# Side-chain replacements in an antibody against a bacterial cupin protein

The target is a bacterial cupin domain-containing protein, or possibly one domain of it. Its binding site consists mostly of loops, with a little helix near the C-terminus.

Target sequence: MPETAKTLLVDYYLTNRDTASARVFRVYKPTPPHYHATCDEYLYVFSGRGTFWMNSPESQFEFGPGRLLFFERGTVHAIPEILESPLIFLSIDTPRRHPKDIIFVNPGDGTPESFIQAHN

Starting antibody Fv: VH: QVQLQESGPGLVKPSETLSLTCTVSGGSMDKYHWSWIRQPPGKGLEWIGYILPFGYAVYNPSLKSRVTISVDTAKNQFSLNLNSVTAADTAVYYCARQPDGYDDDGYNKYNFTVWGQGTPVTVSS VL: DIVMTQSPLSLPVTPGEPASMSCRSSQSLVGIDGDNLLDWYLQKPGQSPQLLIYLASNRASGVSDRFSGSGSGTNFTLKISRVEAEDVGVYYCMQNYKAPITFGPGTKVDIK

A model of the two together, with the target as the first chain:
């Protein structure tokens, strides 16, 4: 994975089937509040540390390697802080993640193209 | 064609709760943000907040302590509760929808493409 | 909060002549992809608002080509090339860059 990126994330699809996708991705910058409309997501923290919340920004928590996170489609979530780099996740998405399936709560925070650069 | 219709009492006493419902017909609530917007007499438009079909709500900070927006997608409805009303809450209340931008034909990023007809609400003793 | 201002607040017009109005925002409305996250709405007397222009310059479906939007960043203009009697109402600009979504105070367009 590159040391720097223009996007918030860079990901690599390990598998991409209609029923599920597996991705490894690095987070380069904090992610603003957003959600995905069509897939549920399991995130395993491979490396790094940060803060995360889902549904309520008041309920954020720290995560580190070995943590598994899960959220259903439509769950608003964010990574407000990166505490230790590189921050790398394994993601399993059910059904598969479409690269454009990224919806920001605040439209000025980004677009699918600014959010992620995907590699297969 | 999608239509939005506000319903609820037109008169509310001070200190009580204003409750309105917007009924959505002719389409799904998916892929949209569902807003409440009000207009006091002779004044401009004030956005109150919106709700996602999955239940996440975003509120105008000026009203956040008093407002709750909820959604019932099984009934194709979303609703507004505004607590502790005063005369300053007298307005026409509109419901409206915004595309969420995902089903990307690229045209309708968060603009209010469909509005209800509005329902006047008076706060008076 | 992003403050939206409009001028003039009142715009008397003569049918057949051009009209122009402006909108300013207290901060840039340019999203990351370069889009200006600004809409224009018309509220005709006794009606709900209706979308005219989105992303600063794109006409909504069914809107006459007499309407055009321009501008970028913090300064935006709505023009009517040839005013018709049905154009009477209040024109609002609105930012959808971030919550709270905010409207300008409106430009009231009336026939002289």

Every structure and binding outcome here comes from computation, not measurement. The prefixes H: and L: mark the antibody's heavy and light chains, each numbered sequentially, and unprefixed residues belong to the target.

Initially, CDR-H1 and CDR-H2 meet Y35, N55, R73, G74, V76 and V105. CDR-H3 lies against T38, K100, D101, I103 and P107, while the light chain follows the stretch from N106 to S114. Each variant is built on and compared with the template, the best design so far.

## Variant 1: H:Y102A, L:I32V and L:L37G

Predicted affinity decreases. In CDR-H3, H:Y102 spans T38, K100, D101 and I103, whereas alanine reaches only I103. In CDR-L1, L:V32 keeps G110 but loses D109 and S114, and L:G37 gives up the leucine's contact with P107. All three side chains shrink, so lost packing is a plausible cause.

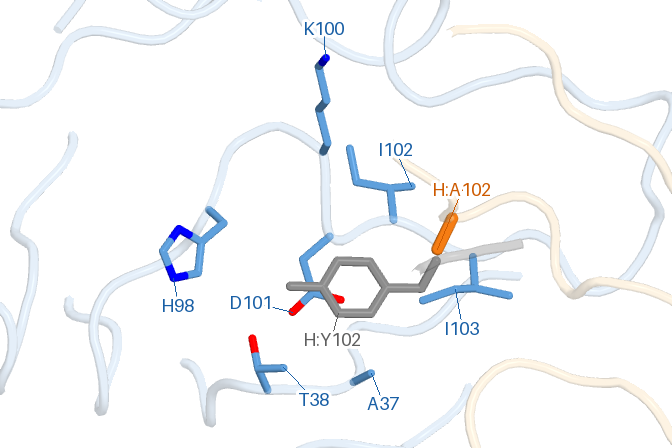
H:Y102A near T38, K100, D101 and I103, with the old side chain gray, the new one orange and target residues blue. In every panel, a dashed line is a polar contact in that particular model; some don't hold up in repeat predictions, and the text doesn't count them.

## Variant 2: H:L52V, H:Y56I and L:I32T

This variant is expected to be a weaker binder. In CDR-H2, H:V52 still meets Y35, but H:I56 retains V76 without the tyrosine's contact with N55. L:T32 touches only S114. A new contact between H:V58 and V105 apparently does not compensate.

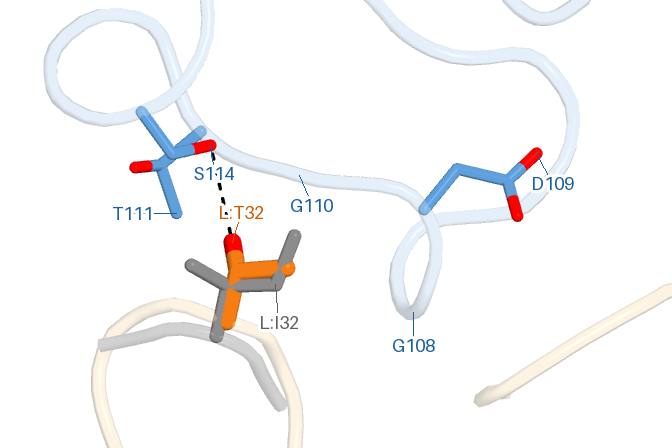
L:I32T beside D109, G110 and S114.

## Variant 3: L:L37M and L:A99D

The modelled interface deteriorates sharply, and the antibody cannot be placed reliably. In the template, L:L37 rests on P107 and the backbone of L:A99, in CDR-L3, hydrogen-bonds to N106. A more flexible side chain or an added charge might disturb this region, but the cause remains open.

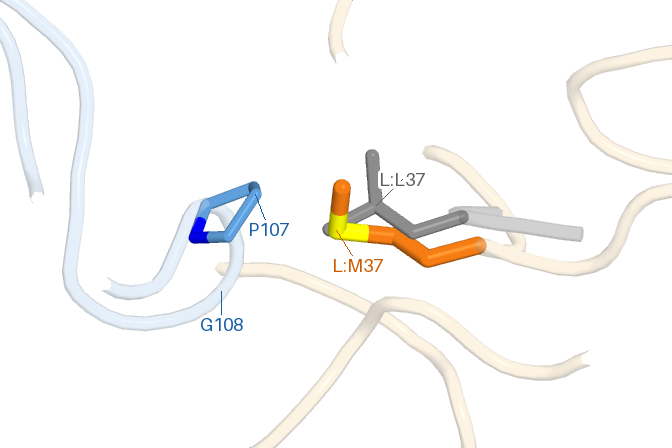
L:L37M near P107 and G108.

## Variant 4: H:Y56E, H:Y102P and L:N96G

These replacements are predicted to be strongly deleterious, leaving no dependable binding geometry. They remove the rings that cover N55 and V76 on one side and T38, K100, D101 and I103 on the other. L:N96 only grazes P107, so the tyrosines are the likelier source of the loss.

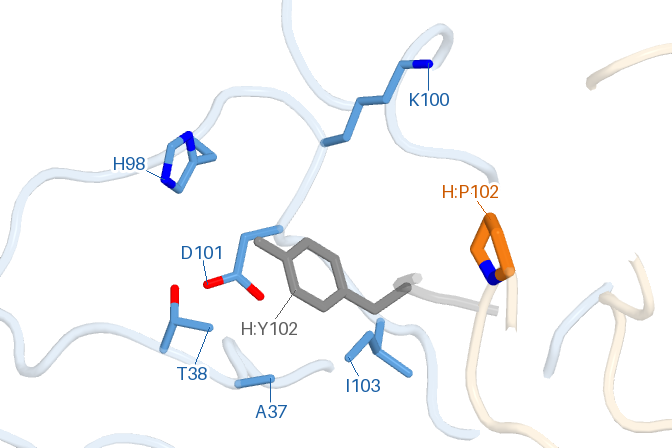
H:Y102P near T38, K100, D101 and I103, with the variant overlaid on the template's pose.

## Variant 5: H:Y50P and H:Y102P

The modelled interaction gets weaker. H:Y50, in CDR-H2, hydrogen-bonds to the V105 backbone, whereas proline has no donor and makes no lasting contact. H:P102 trades the tyrosine's broad packing for a glancing touch on the target's I102. Both prolines may also constrain the antibody backbone.

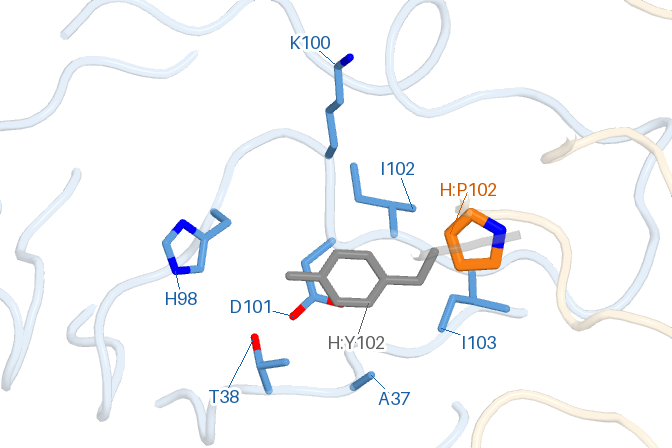
H:Y102P beside T38, K100, D101, I102 and I103.

## Variant 6: H:F54L and L:I32G

Predicted affinity increases, and this variant becomes the template. In CDR-H2, H:L54 keeps G74 and exchanges R73 for E72, while nearby H:Y56 gains W53. L:G32 gives up D109, G110 and S114 and merely brushes T111, so the isoleucine's packing is dispensable here. Leucine may let CDR-H2 settle more closely, although either replacement could be responsible.

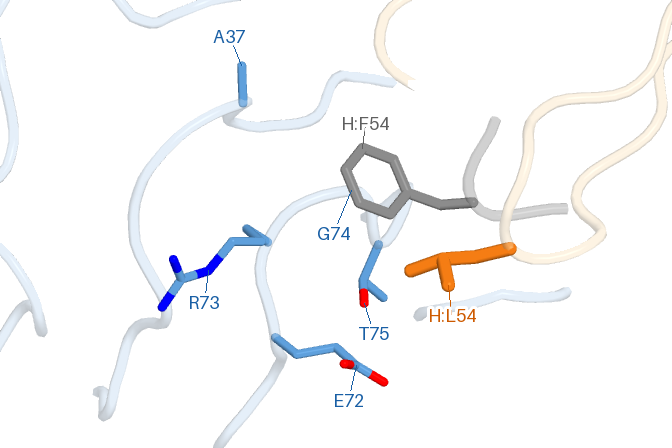
H:F54L beside E72, R73 and G74.

## Variant 7: H:H33L, L:Y97T and L:K98Q

The combination is predicted to be deleterious. Leucine cannot reproduce the hydrogen bond from H:H33, in CDR-H1, to Y35. In CDR-L3, L:T97 preserves the backbone hydrogen bond with G108 but loses the ring's packing there, while L:Q98 still meets N106. The lost bond and lost packing are both plausible causes.

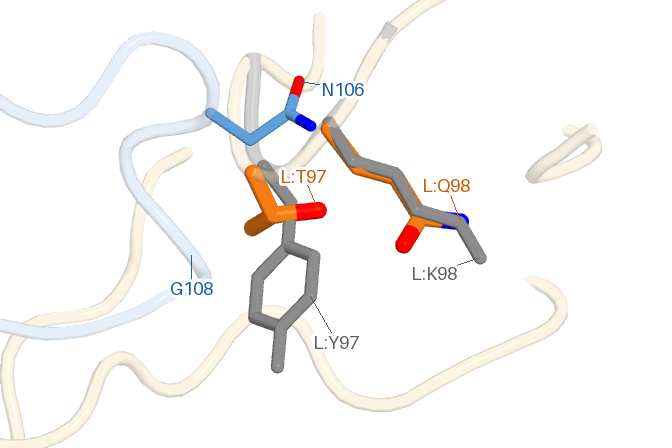
L:Y97T and L:K98Q beside N106 and G108.

## Variant 8: H:L54F, H:Y56K and L:Y97F

A much weaker binder is expected. H:F54 returns to R73 and G74, and L:F97 keeps the tyrosine's interactions with G108. H:K56 hydrogen-bonds to the N55 backbone but abandons the packing on W53, N55, V76 and V105, and H:Y102 loses a contact with A37. A flexible, charged side chain seems a poor substitute for a ring on this largely nonpolar patch.

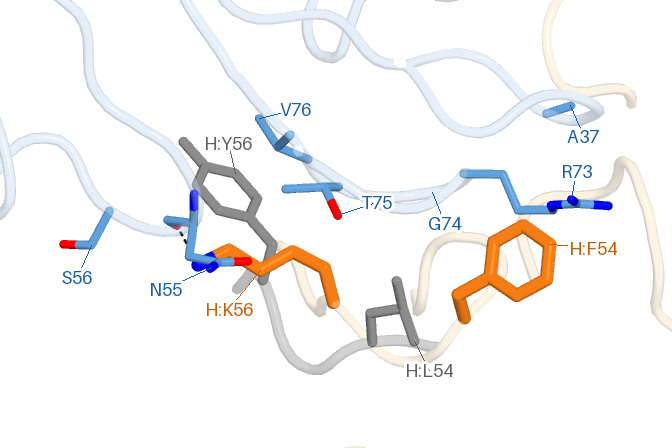
H:L54F and H:Y56K near N55, R73, G74 and V76.

## Variant 9: H:Y56D, H:Y102N and L:L37V

Predicted affinity decreases steeply, and no trustworthy complex emerges. Short polar side chains replace the tyrosines facing W53 and V76 and facing T38 and I103, while the leucine against P107 is shortened. Too little packing surface probably remains.

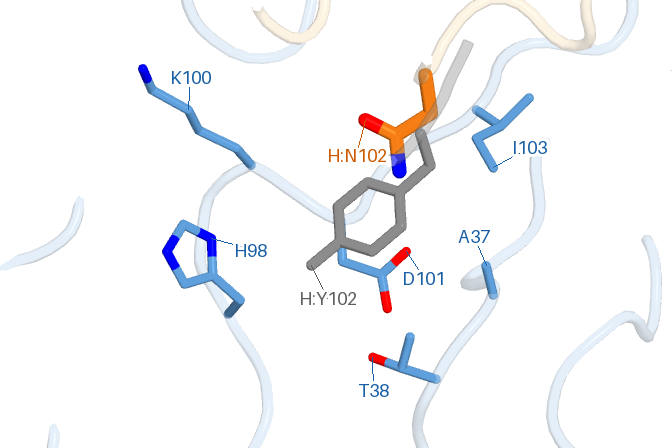
H:Y102N near T38, K100, D101 and I103.

## Variant 10: H:Y56S and H:Y110G

The modelled interaction gets far weaker, with the antibody's position left uncertain. Serine is too small to cover the patch around W53 and V76. Glycine removes the CDR-H3 ring that lies on I103 and P107, and may also loosen that loop.

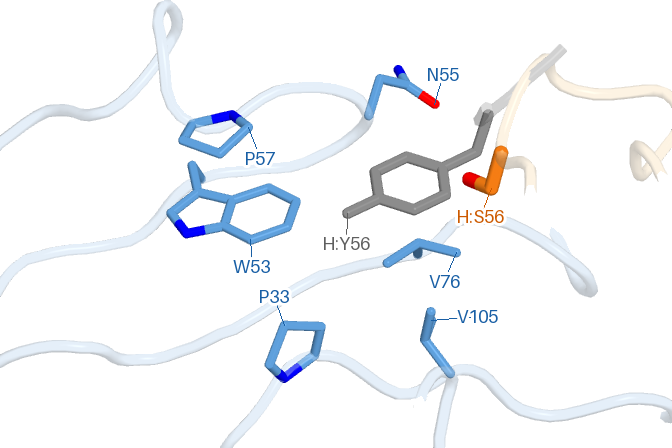
H:Y56S near W53, N55, V76 and V105.

## Variant 11: H:L52I and H:D100S

The modelled interface deteriorates. Both positions keep their partners, Y35 for H:I52 and I103 for H:S100 in CDR-H3, so their own contacts do not explain the result. However, H:L54 loses E72, and H:Y56 loses W53 and V105. Isoleucine's branch near the backbone may displace these neighbours.

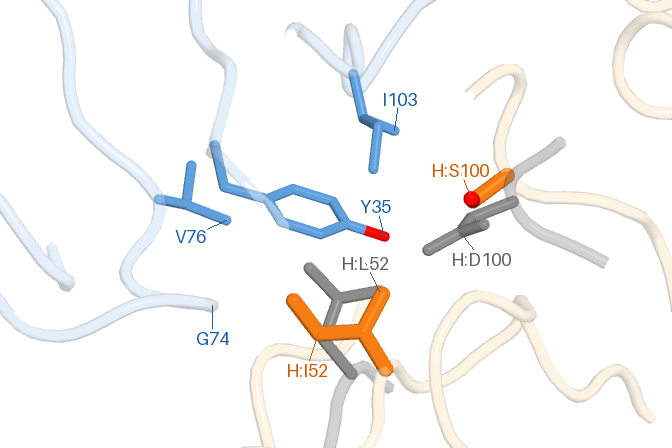
H:L52I and H:D100S beside Y35 and I103.

## Variant 12: L:G32A, L:Y97G and L:K98R

Here predicted affinity decreases. L:A32 gains a contact with G110, but L:R98 scarcely reaches N106, which the lysine packs against. Like threonine earlier, L:G97 keeps the backbone hydrogen bond with G108 without packing on it, suggesting that the ring contributes something of its own.

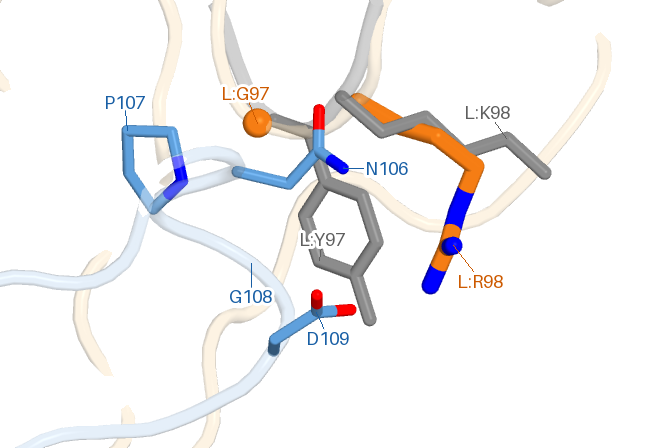
L:Y97G and L:K98R beside N106 and G108.

## Variant 13: H:L52F, H:Y56K and H:Y110S

This set is predicted to be highly deleterious, and the antibody shifts on the target. H:F52 adds G74 to its contact with Y35, but H:K56 offers only a hydrogen bond to N55, and H:S110 loses I103 and P107. The bond from H:Y50 to V105 also disappears. The added ring apparently cannot offset the two removed.

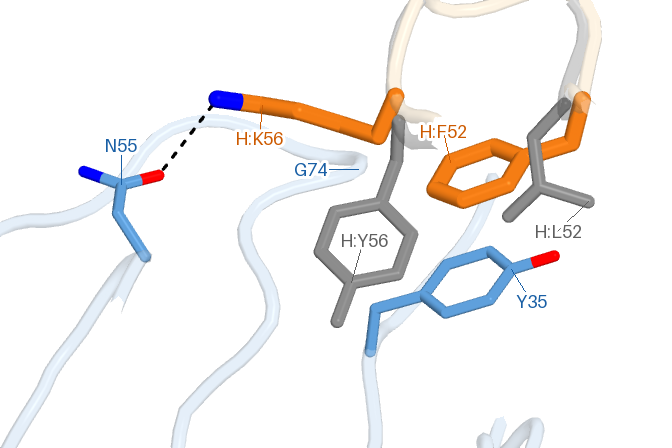
H:Y56K and H:L52F near Y35, N55 and G74, with the template overlaid on the variant's pose.

## Variant 14: H:H33Y, H:Y102S and L:G32Y

The variant is expected to be a far weaker binder, again with an altered pose. H:Y33 exchanges the histidine's bond to Y35 for a bond to the F104 backbone and packing on V105. L:Y32 covers D109, G110 and S114, while H:S102 only grazes I103. New contacts elsewhere seem unable to make up for the lost CDR-H3 ring, and the added bulk may itself move the antibody.

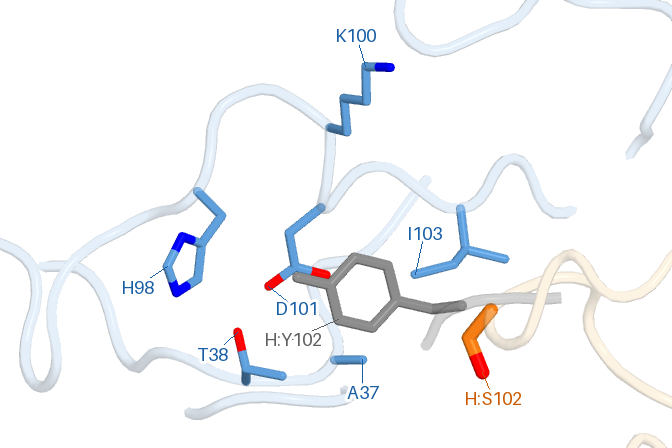
H:Y102S near T38, K100, D101 and I103.

## Variant 15: H:Y56K, L:D33N and L:Y97F

The modelled interface deteriorates markedly. L:N33, in CDR-L1, still meets T111, and L:F97 retains its interactions with G108. H:K56 keeps only V76, H:L54 slips from E72 and G74 to R73, and H:Y50 loses its bond to V105. With the light-chain contacts preserved, the lysine is the likeliest cause.

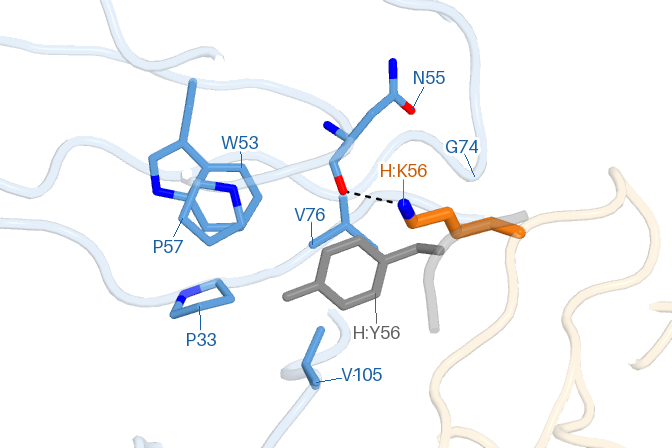
H:Y56K near W53, N55, V76 and V105.

## Variant 16: H:Y50R, H:Y110R and L:N96D

The modelled interaction gets stronger, and these replacements enter the template. H:R50 maintains the hydrogen bond to the V105 backbone. H:R110 gives up I103 but keeps P107 and adds hydrogen bonds to the backbone of F104 and V105. L:D96 now packs against P107, and in CDR-H2, H:L52 moves from Y35 to V105 while H:P53 meets Y35 and G74.

Arginine's long arm and multiple donors suit exposed backbone carbonyls, and the aspartate may help balance the added charge. The share due to each replacement is unknown.

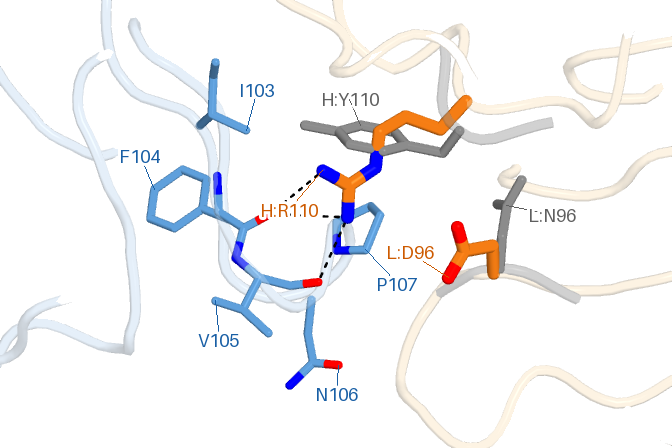
H:Y110R and L:N96D beside F104, V105 and P107.

## The final design

Variant 16 is the best design overall, carrying H:Y50R, H:F54L, H:Y110R, L:I32G and L:N96D. It is predicted to be a much stronger binder than the starting antibody, and its interface is modelled with confidence.

Final sequence: VH: QVQLQESGPGLVKPSETLSLTCTVSGGSMDKYHWSWIRQPPGKGLEWIGRILPLGYAVYNPSLKSRVTISVDTAKNQFSLNLNSVTAADTAVYYCARQPDGYDDDGYNKRNFTVWGQGTPVTVSS VL: DIVMTQSPLSLPVTPGEPASMSCRSSQSLVGGDGDNLLDWYLQKPGQSPQLLIYLASNRASGVSDRFSGSGSGTNFTLKISRVEAEDVGVYYCMQDYKAPITFGPGTKVDIK

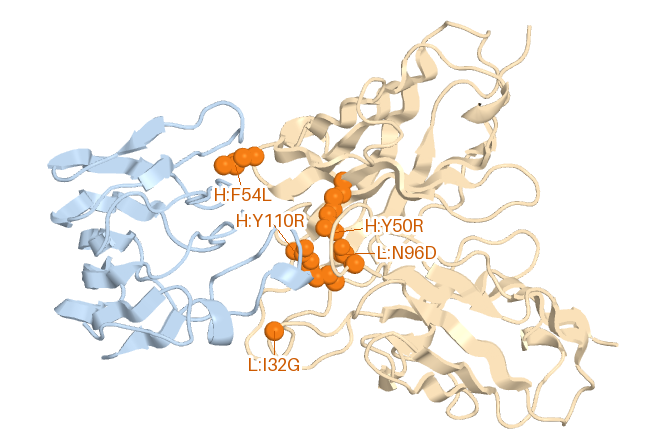
The final complex, with the target pale blue, the antibody pale orange and side chains that differ from the start as orange spheres.

## What the predictions favor against this target

The predictions favor hydrogen-bond donors aimed at the backbone of F104 and V105, supplied here by H:R50 and H:R110, with L:D96 and L:L37 against P107. Broad tyrosine rings flank this centre: H:Y56 on W53, N55, V76 and V105, and H:Y102 on T38, K100, D101 and I103. Every variant replacing either ring has lower predicted affinity, although each also carries other replacements.

Around them, the models favor H:H33 bonding to Y35, leucines at H:52 and H:54, and a ring at L:97 against G108. CDR-L3 also provides backbone hydrogen bonds to N106 and G108, while L:32 can be as small as glycine.

The choices to avoid, by these predictions, are small, charged or proline replacements for the two flanking tyrosines, particularly lysine at H:56, and side chains at H:50 or H:110 too short to reach the target.